User: How does this antibody Fv sit on the POU-specific atypical domain of Caenorhabditis elegans Homeobox-containing protein 1?

Target: SQRTPMKEITTLDDPNELEEFMKQGEEACILDMKTFITQYSLRQTTVAMMTGVSQPYISKLLNGNHRELSLRCRKNIYCWYLNCRRHPNKLAAFLAD

Starting design: VH: QVQLQESGPGLVKPSETLSLTCTVSGFDISSSAWHWVRQAPGKGLEWLGVIYSGGSTNYNTPFTSRLTISVDTSKNQFSLKLSSVTAADTAVYYCARDLVFYFSHWGQGTLVTVSS VL: EIVLTQSPDFQSVTPKEKVTITCRASQSVVTRLHWYQQKPDQSPKLLIKHATTLVSGIPSRFSGSGSGTDFTLTINSLEAEDAATYYCQQLFIAPATFGQGTKLEIK

Computed backbone of the complex, before any changes:
């Protein structure tokens, strides 16, 4: 089966949404994301496949060592999260694959 | 200057379909998420559902069998249809723009009365 | 479904005094709790987003605090124009829900 392309999963409909999300501070962004990941029982390896970011870096982000990732990398992961929240069908399609 | 404006009939007979349109100006409806919220007279706010720019929807559980939200990007509009209405559906209906999971902009609201 | 419970339901307040309205969520919404003001015959107006962030154009006498399940809206030095009904709202977990509202009147 084919995975949904990474760009489609991480591309936001409203490019300003990332900026607004990050205004709360990255610690709050990460907590928001961790809660979502737990709610959907997503494995870190699944998040890695969807974002194109290696699982060790996903672990570092989620465990508070986010400065070990580049800002671009962190923003890409946040875009993934926001897109999943906006388009649950895209997440469901990927997980069924 | 994003503005939202509800339109549609203010009186609907029981058992018929309530149909409303929200016209968006100053912003491209193909971005963001678009919601319907209602408020019965003297009561609080009740969320009905959302349509995302890709066309997918999510409806509040009591309304899943009666509610349809759709979008017409060529007119920069999104719409609500609520079938089989009763007096309990009498309310002010609001459309709202969602920005990072809060309602940043609201229409002025339109009262729909369900009465014979 | 996340239930939001506001307190008090109603409050009559003297101008220039401090007002505190609380909102309790049935489960954690982290900081995804927002506050709206609604005057008679008007649509809701966003005051505070993400628990603490004051929206541009809203007077600085409004502030928000809290995280998790317990949230507070504070109005320092109440003005007559602040007479309205106030709602908390979450859309952290669908469906979106609102508190039952708190009506403020001016003595």
């Amino acid at each position: 089966s084919q995975r949904t392309p990474m760009k489609e999963i991480t591309t936001l409909d409203d490019p300003n949404e990332l900026e607004e999300f990050m205004k709360q501070g990255e610690e709050a962004c990460i907590l928001d994301m961790k809660t979502f990941i737990t709610q959907y029982s997503l494995r870190q390896t699944t998040v890695a496949m969807m974002t194109g970011v290696s699982q060790p870096y996903i672990s570092k982000l989620l465990n508070g060592n986010h400065r070990e990732l580049s800002l671009r990398c962190r923003k890409n992961i946040y875009c993934w999260y926001l897109n999943c929240r906006r388009h649950p069908n895209k997440l469901a399609a990927f997980l069924a694959d | 200057q994003v503005q939202l404006q509800e339109s549609g009939p203010g009186l609907v007979k029981p058992s018929e379909t309530l149909s409303l349109t929200c016209t968006v100006s100053g912003f491209d409806i193909s971005s963001s998420a678009w919601h319907w919220v209602r408020q019965a007279p003297g009561k609080g706010l009740e969320w009905l559902g959302v349509i995302y720019s890709g066309g997918s929807t999510n409806y509040n559980t009591p309304f899943t069998s009666r509610l349809t939200i759709s979008v017409d990007t060529s007119k920069n509009q999104f719409s609500l249809k609520l079938s089989s209405v009763t007096a309990a559906d009498t309310a002010v209906y609001y459309c709202a723009r969602d920005l990072v999971f809060y309602f940043s902009h609201w229409g002025q609201g339109t009262l729909v009365t369900v009465s014979s | 479904e996340i239930v939001l419970t506001q307190s008090p339901d109603f409050q009559s307040v003297t101008p220039k005094e401090k007002v505190t309205i609380t909102c309790r969520a049935s489960q954690s919404v982290v900081t995804r709790l927002h506050w709206y003001q609604q005057k008679p015959d008007q649509s809701p107006k966003l005051l505070i987003k993400h628990a603490t962030t004051l929206v541009s154009g809203i007077p600085s006498r409004f502030s928000g605090s809290g995280s998790g399940t317990d949230f507070t809206l504070t109005i320092n030095s109440l003005e007559a124009e602040d007479a309205a009904t106030y709602y908390c709202q979450q859309l952290f977990i669908a469906p979106a829900t609102f508190g039952q509202g708190t009506k403020l009147e001016i003595k």

Model: All structures and outcomes here are computed, not measured. Numbering runs sequentially along each chain; binder residues are marked HC (heavy) or LC (light), and unmarked residues are the target's.

HC Leu99, Val100 and Tyr102 gather around the target's Glu20, which pairs with LC Lys49. HC Phe101 rests against the helix bearing Arg85 and Arg86, and HC Asp98 forms a salt bridge with Arg86. The backbones of LC Leu91 and LC Phe92 hydrogen-bond to Arg85.

User: What does LC Arg32→Ser do?

Model: The arginine hydrogen-bonds to Gln24 and forms a salt bridge with Asp32. Replacing it is expected to help, and this design becomes the baseline. Serine bonds to Arg85, which may prefer a small, neutral neighbour to another positive charge.

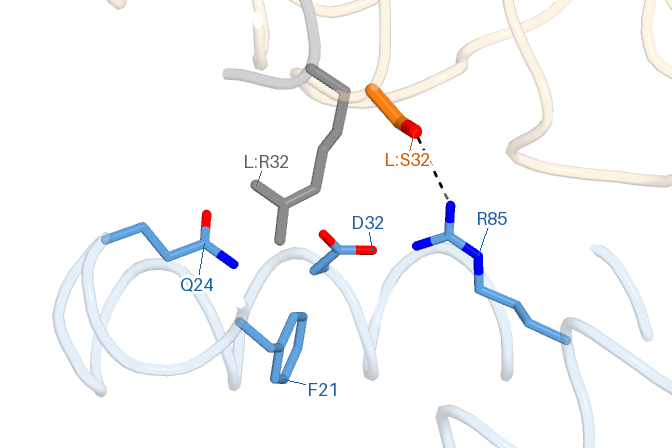
LC Arg32→Ser, with the old side chain gray, the new one orange, and target Phe21, Gln24, Asp32 and Arg85 blue. Throughout, dashed lines are the polar contacts of just the one model drawn; a bond that most other predictions lack is treated as absent in the text.

User: And LC Ser32→Gln?

Model: Giving up the serine bonded to Arg85 scores below the baseline, so serine stays. Glutamine bonds to Asp32 instead, and HC Tyr52 loses Arg86 and His87. The longer side chain may shift the whole binder.

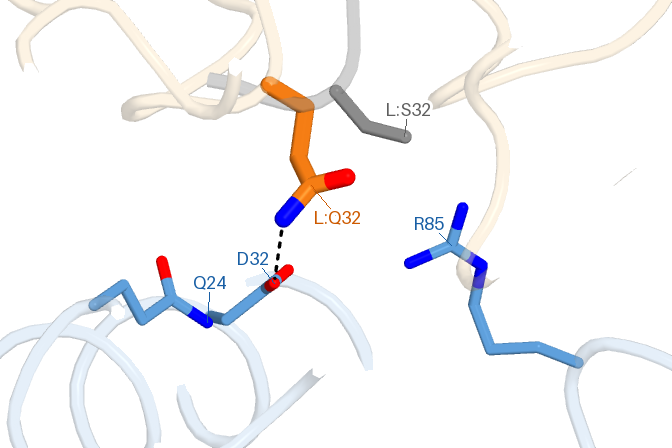
LC Ser32→Gln with target Gln24, Asp32 and Arg85.

User: What about HC Val100→Trp?

Model: This CDR-H3 valine touches Glu17, Glu20 and Phe21. Tryptophan scores above it and is kept. The ring lies against both glutamates, plausibly covering more of their helix. Elsewhere, HC Asn58 and LC Gln27 gain hydrogen bonds while HC Tyr52 and HC Ser53 lose theirs.

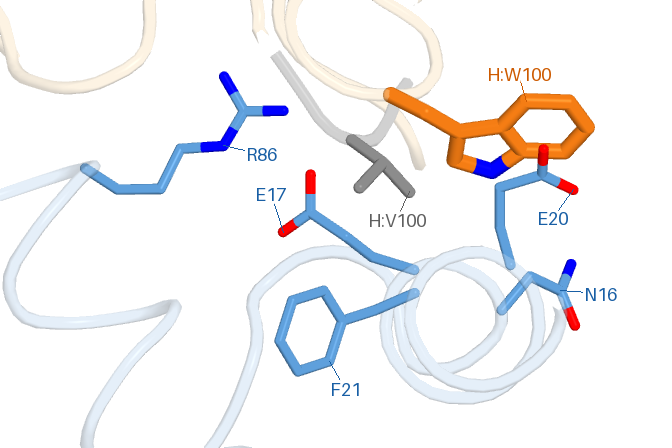
HC Val100→Trp with target Asn16, Glu17, Glu20, Phe21 and Arg86.

User: How does HC Ser32→Asn fare?

Model: The serine, in CDR-H1, only grazes Asp14. This design scores far above the baseline and replaces it. Asparagine bonds to Asp14 through both backbone and side chain, while HC Tyr52 and HC Ser53 bond to the backbones of Arg86 and Asp13, respectively. The amide's extra reach probably secures the Asp13–Asp14 loop.

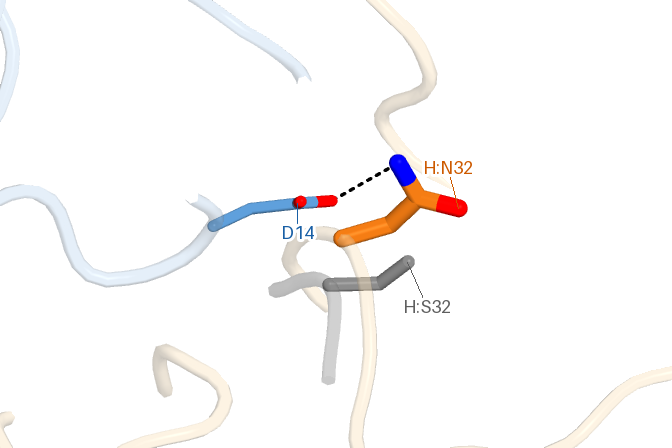
HC Ser32→Asn beside target Asp14.

User: What happens with LC His50→Lys?

Model: This CDR-L2 histidine has no lasting contact with the target. The substitution is expected to help slightly and is carried forward. Lysine forms a salt bridge with Glu20, its benefit perhaps limited by competition with water.

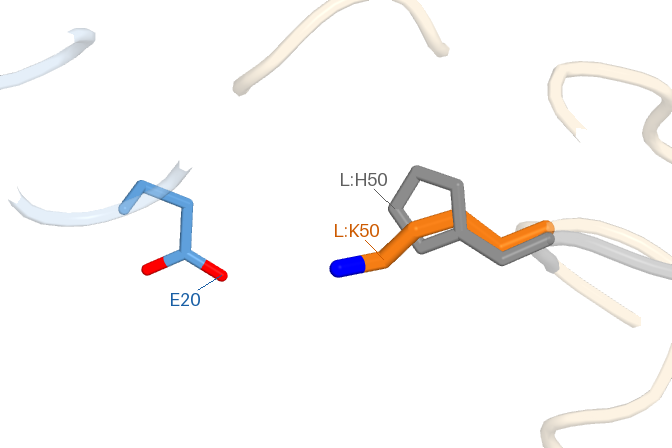
LC His50→Lys beside target Glu20.

User: And HC Phe101→Leu?

Model: The phenylalanine nestles among Glu17, Leu82, Arg85 and Arg86. Leucine scores far below the baseline and is dropped. No reliable placement emerges, so new contacts are unknown; a flat ring may be needed against the arginines.

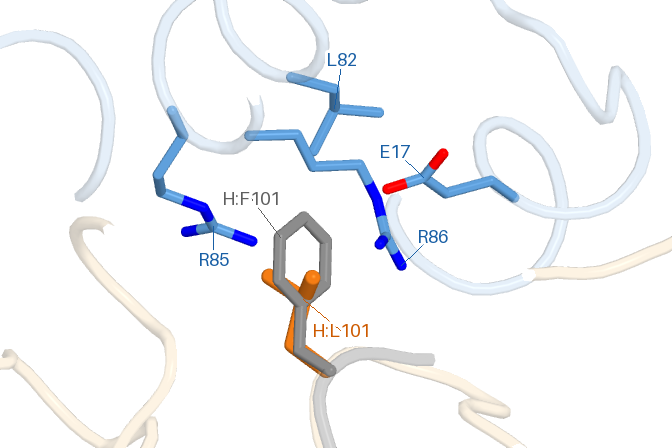
HC Phe101→Leu with target Glu17, Leu82, Arg85 and Arg86.

User: What about HC Trp100→His?

Model: Tryptophan now covers Asp14, Asn16, Glu17 and Glu20. Histidine scores about level, leaving the baseline unchanged. It keeps all but Asp14, suggesting that a smaller ring suffices, although HC Asp98 now sits near the similarly charged Glu17.

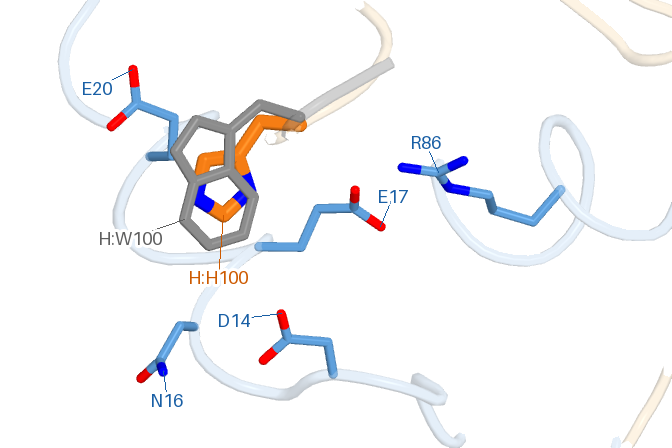
HC Trp100→His with target Asp14, Asn16, Glu17, Glu20 and Arg86.

User: And HC Trp100→Asp?

Model: Swapping the ring on that same patch for aspartate is expected to hurt greatly, so tryptophan stays. The binder's position becomes uncertain. Repulsion from the target's acidic side chains is a likely cause.

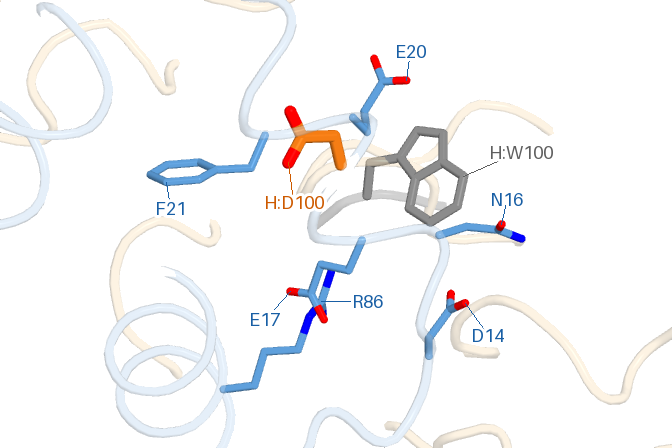
HC Trp100→Asp with target Asp14, Asn16, Glu17, Glu20, Phe21 and Arg86.

User: What does LC Val30→Ala do?

Model: This CDR-L1 valine leans on Thr35. Alanine scores below it and is not kept. It merely brushes Asp32, and the LC Lys50 salt bridge to Glu20 disappears. Valine's bulk may help seat the light chain.

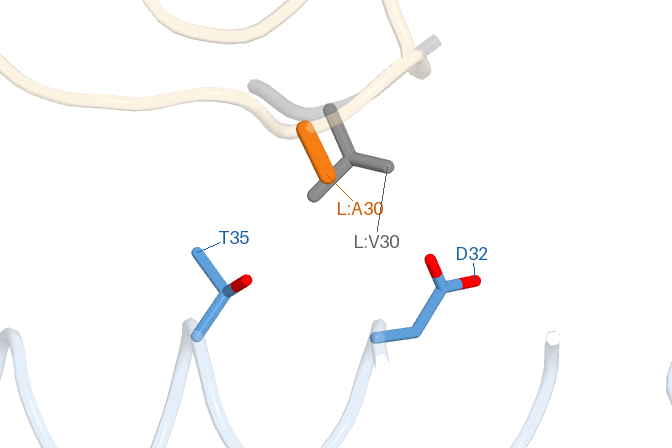
LC Val30→Ala with target Asp32 and Thr35.

User: How does HC Tyr52→Lys fare?

Model: The CDR-H2 tyrosine lies against Asp13, Arg86 and His87 and bonds to the Arg86 backbone. The design scores far below the baseline, which stands. Lysine pairs with Asp13 but brings positive charge near Arg86, and backbone hydrogen bonds to the Asp13–Asp14 loop are lost. These costs apparently outweigh the salt bridge.

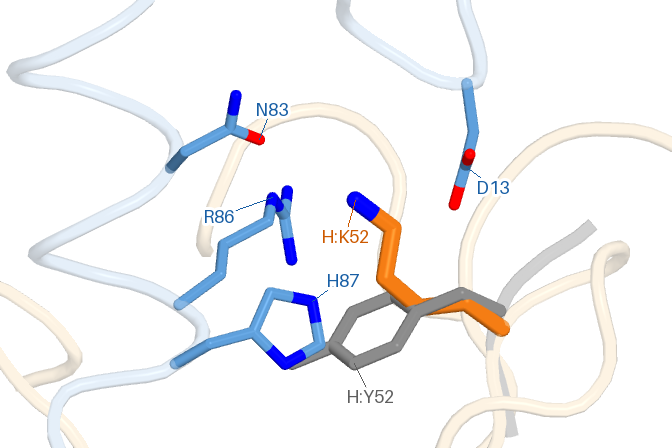
HC Tyr52→Lys with target Asp13, Asn83, Arg86 and His87.

User: And LC Val30→His?

Model: Exchanging the valine on Thr35 for histidine is expected to hurt, so valine remains. Histidine touches Leu31 and Asp32 and bonds to Thr35, yet LC Lys50 again loses Glu20. Richer local contact may come at the expense of overall fit.

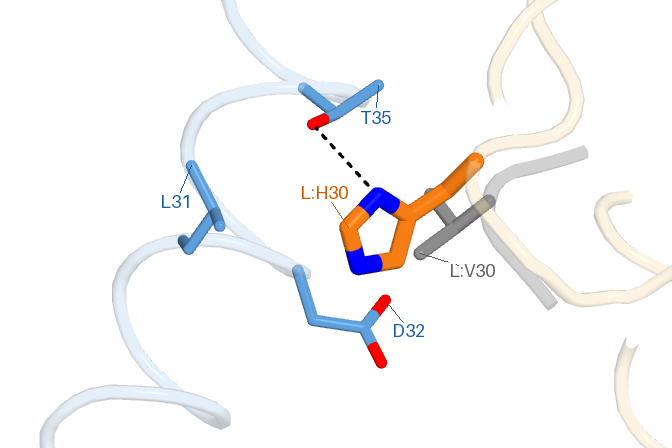
LC Val30→His with target Leu31, Asp32 and Thr35.

User: What about LC Phe92→Asp?

Model: This CDR-L3 phenylalanine presses against Phe36 and Arg85, with its backbone bonded to the latter. Aspartate scores far below it and is discarded. The model finds no dependable arrangement. The site probably needs nonpolar surface more than a countercharge for Arg85.

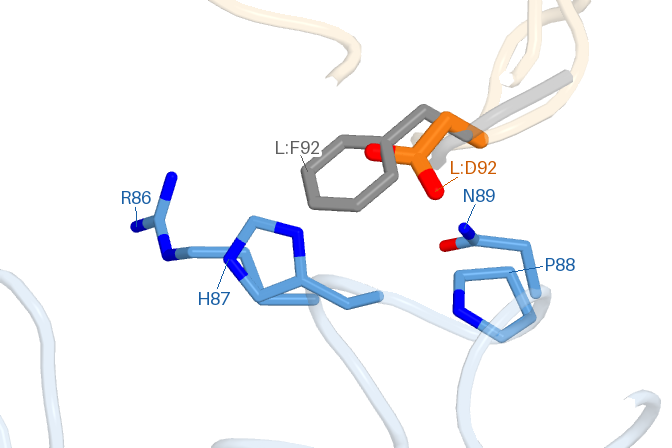
LC Phe92→Asp, the old binder overlaid on the new pose, with target Arg86, His87, Pro88 and Asn89.

User: What happens with HC Trp100→Thr?

Model: Tryptophan spans the patch from Asp14 to Glu20. The substitution is expected to hurt, and the baseline holds. Threonine reaches only Glu20, which loses its salt bridge to LC Lys50. It seems too short to cover the patch.

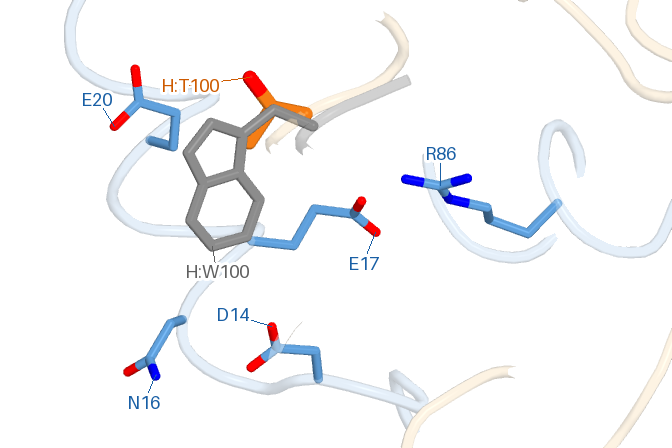
HC Trp100→Thr with target Asp14, Asn16, Glu17, Glu20 and Arg86.

User: And HC Tyr52→Asp?

Model: Tyrosine links Asp13 with Arg86 and His87. Aspartate scores far below the baseline and is set aside. It contacts only His87, and despite new bonds nearby, HC Asn32, HC Ser53 and HC Asn58 lose hydrogen bonds involving backbone. The ring may organize that network.

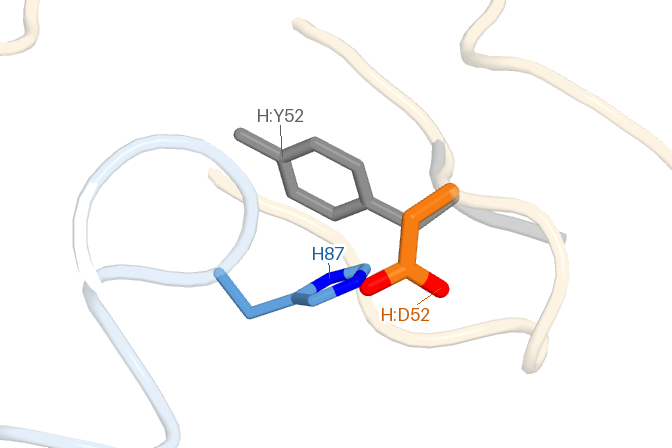
HC Tyr52→Asp, the old binder overlaid on the new pose, with target His87.

User: What does HC Trp100→Val do?

Model: This restores the starting residue in place of the ring over Asp14, Asn16, Glu17 and Glu20. It is expected to hurt greatly, so tryptophan is retained. Valine touches Glu20 and Phe21, while HC Phe101 loses Glu17, and HC Asn58 and LC Gln27 lose hydrogen bonds. This mirrors the earlier gains, suggesting that the ring influences how both chains sit.

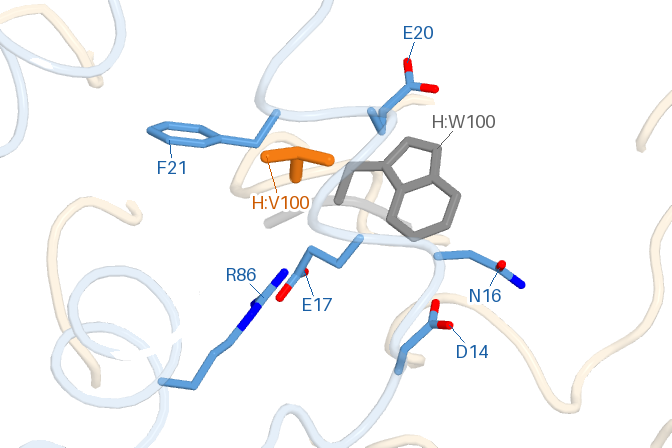
HC Trp100→Val with target Asp14, Asn16, Glu17, Glu20, Phe21 and Arg86.

User: How about HC Tyr52→Asn?

Model: Without the tyrosine across Asp13, Arg86 and His87, this design scores below the baseline and is not adopted. Asparagine touches only His87, and backbone bonds to the Asp13–Asp14 loop vanish again. Being neutral may make it less disruptive than lysine or aspartate.

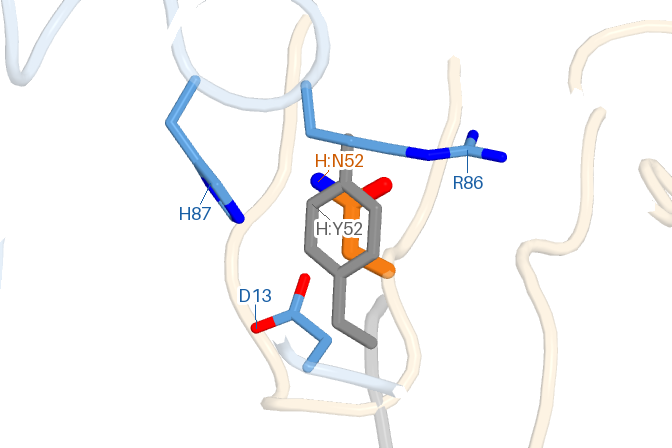
HC Tyr52→Asn with target Asp13, Arg86 and His87.

User: Which design comes out best?

Model: The one carrying LC Arg32→Ser / HC Val100→Trp / HC Ser32→Asn / LC His50→Lys. It scores far above the start, with a confidently predicted interface.

Final design: VH: QVQLQESGPGLVKPSETLSLTCTVSGFDISSNAWHWVRQAPGKGLEWLGVIYSGGSTNYNTPFTSRLTISVDTSKNQFSLKLSSVTAADTAVYYCARDLWFYFSHWGQGTLVTVSS VL: EIVLTQSPDFQSVTPKEKVTITCRASQSVVTSLHWYQQKPDQSPKLLIKKATTLVSGIPSRFSGSGSGTDFTLTINSLEAEDAATYYCQQLFIAPATFGQGTKLEIK

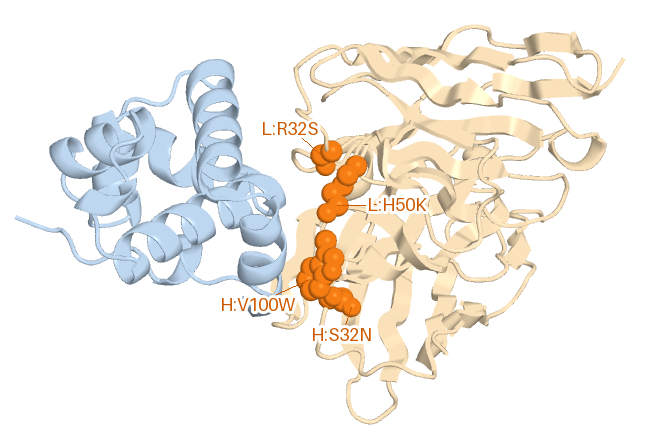
The final complex, with the target pale blue, the binder pale orange and the substituted side chains as orange spheres.

User: What does this target want from a binder?

Model: The predictions favor aromatic rings around the target's Arg85 and Arg86, supplied by HC Tyr52, HC Phe101 and LC Phe92, with tryptophan or histidine at HC 100 over Glu17 and Glu20. They also favor HC Asn32 bonding to Asp14, a small serine at LC 32, valine at LC 30 against Thr35 and, modestly, LC Lys50 opposite Glu20.

They argue against trading those rings for charged or smaller nonaromatic side chains, placing long residues at LC 32, and gaining a local polar contact at the cost of bonds elsewhere in the interface.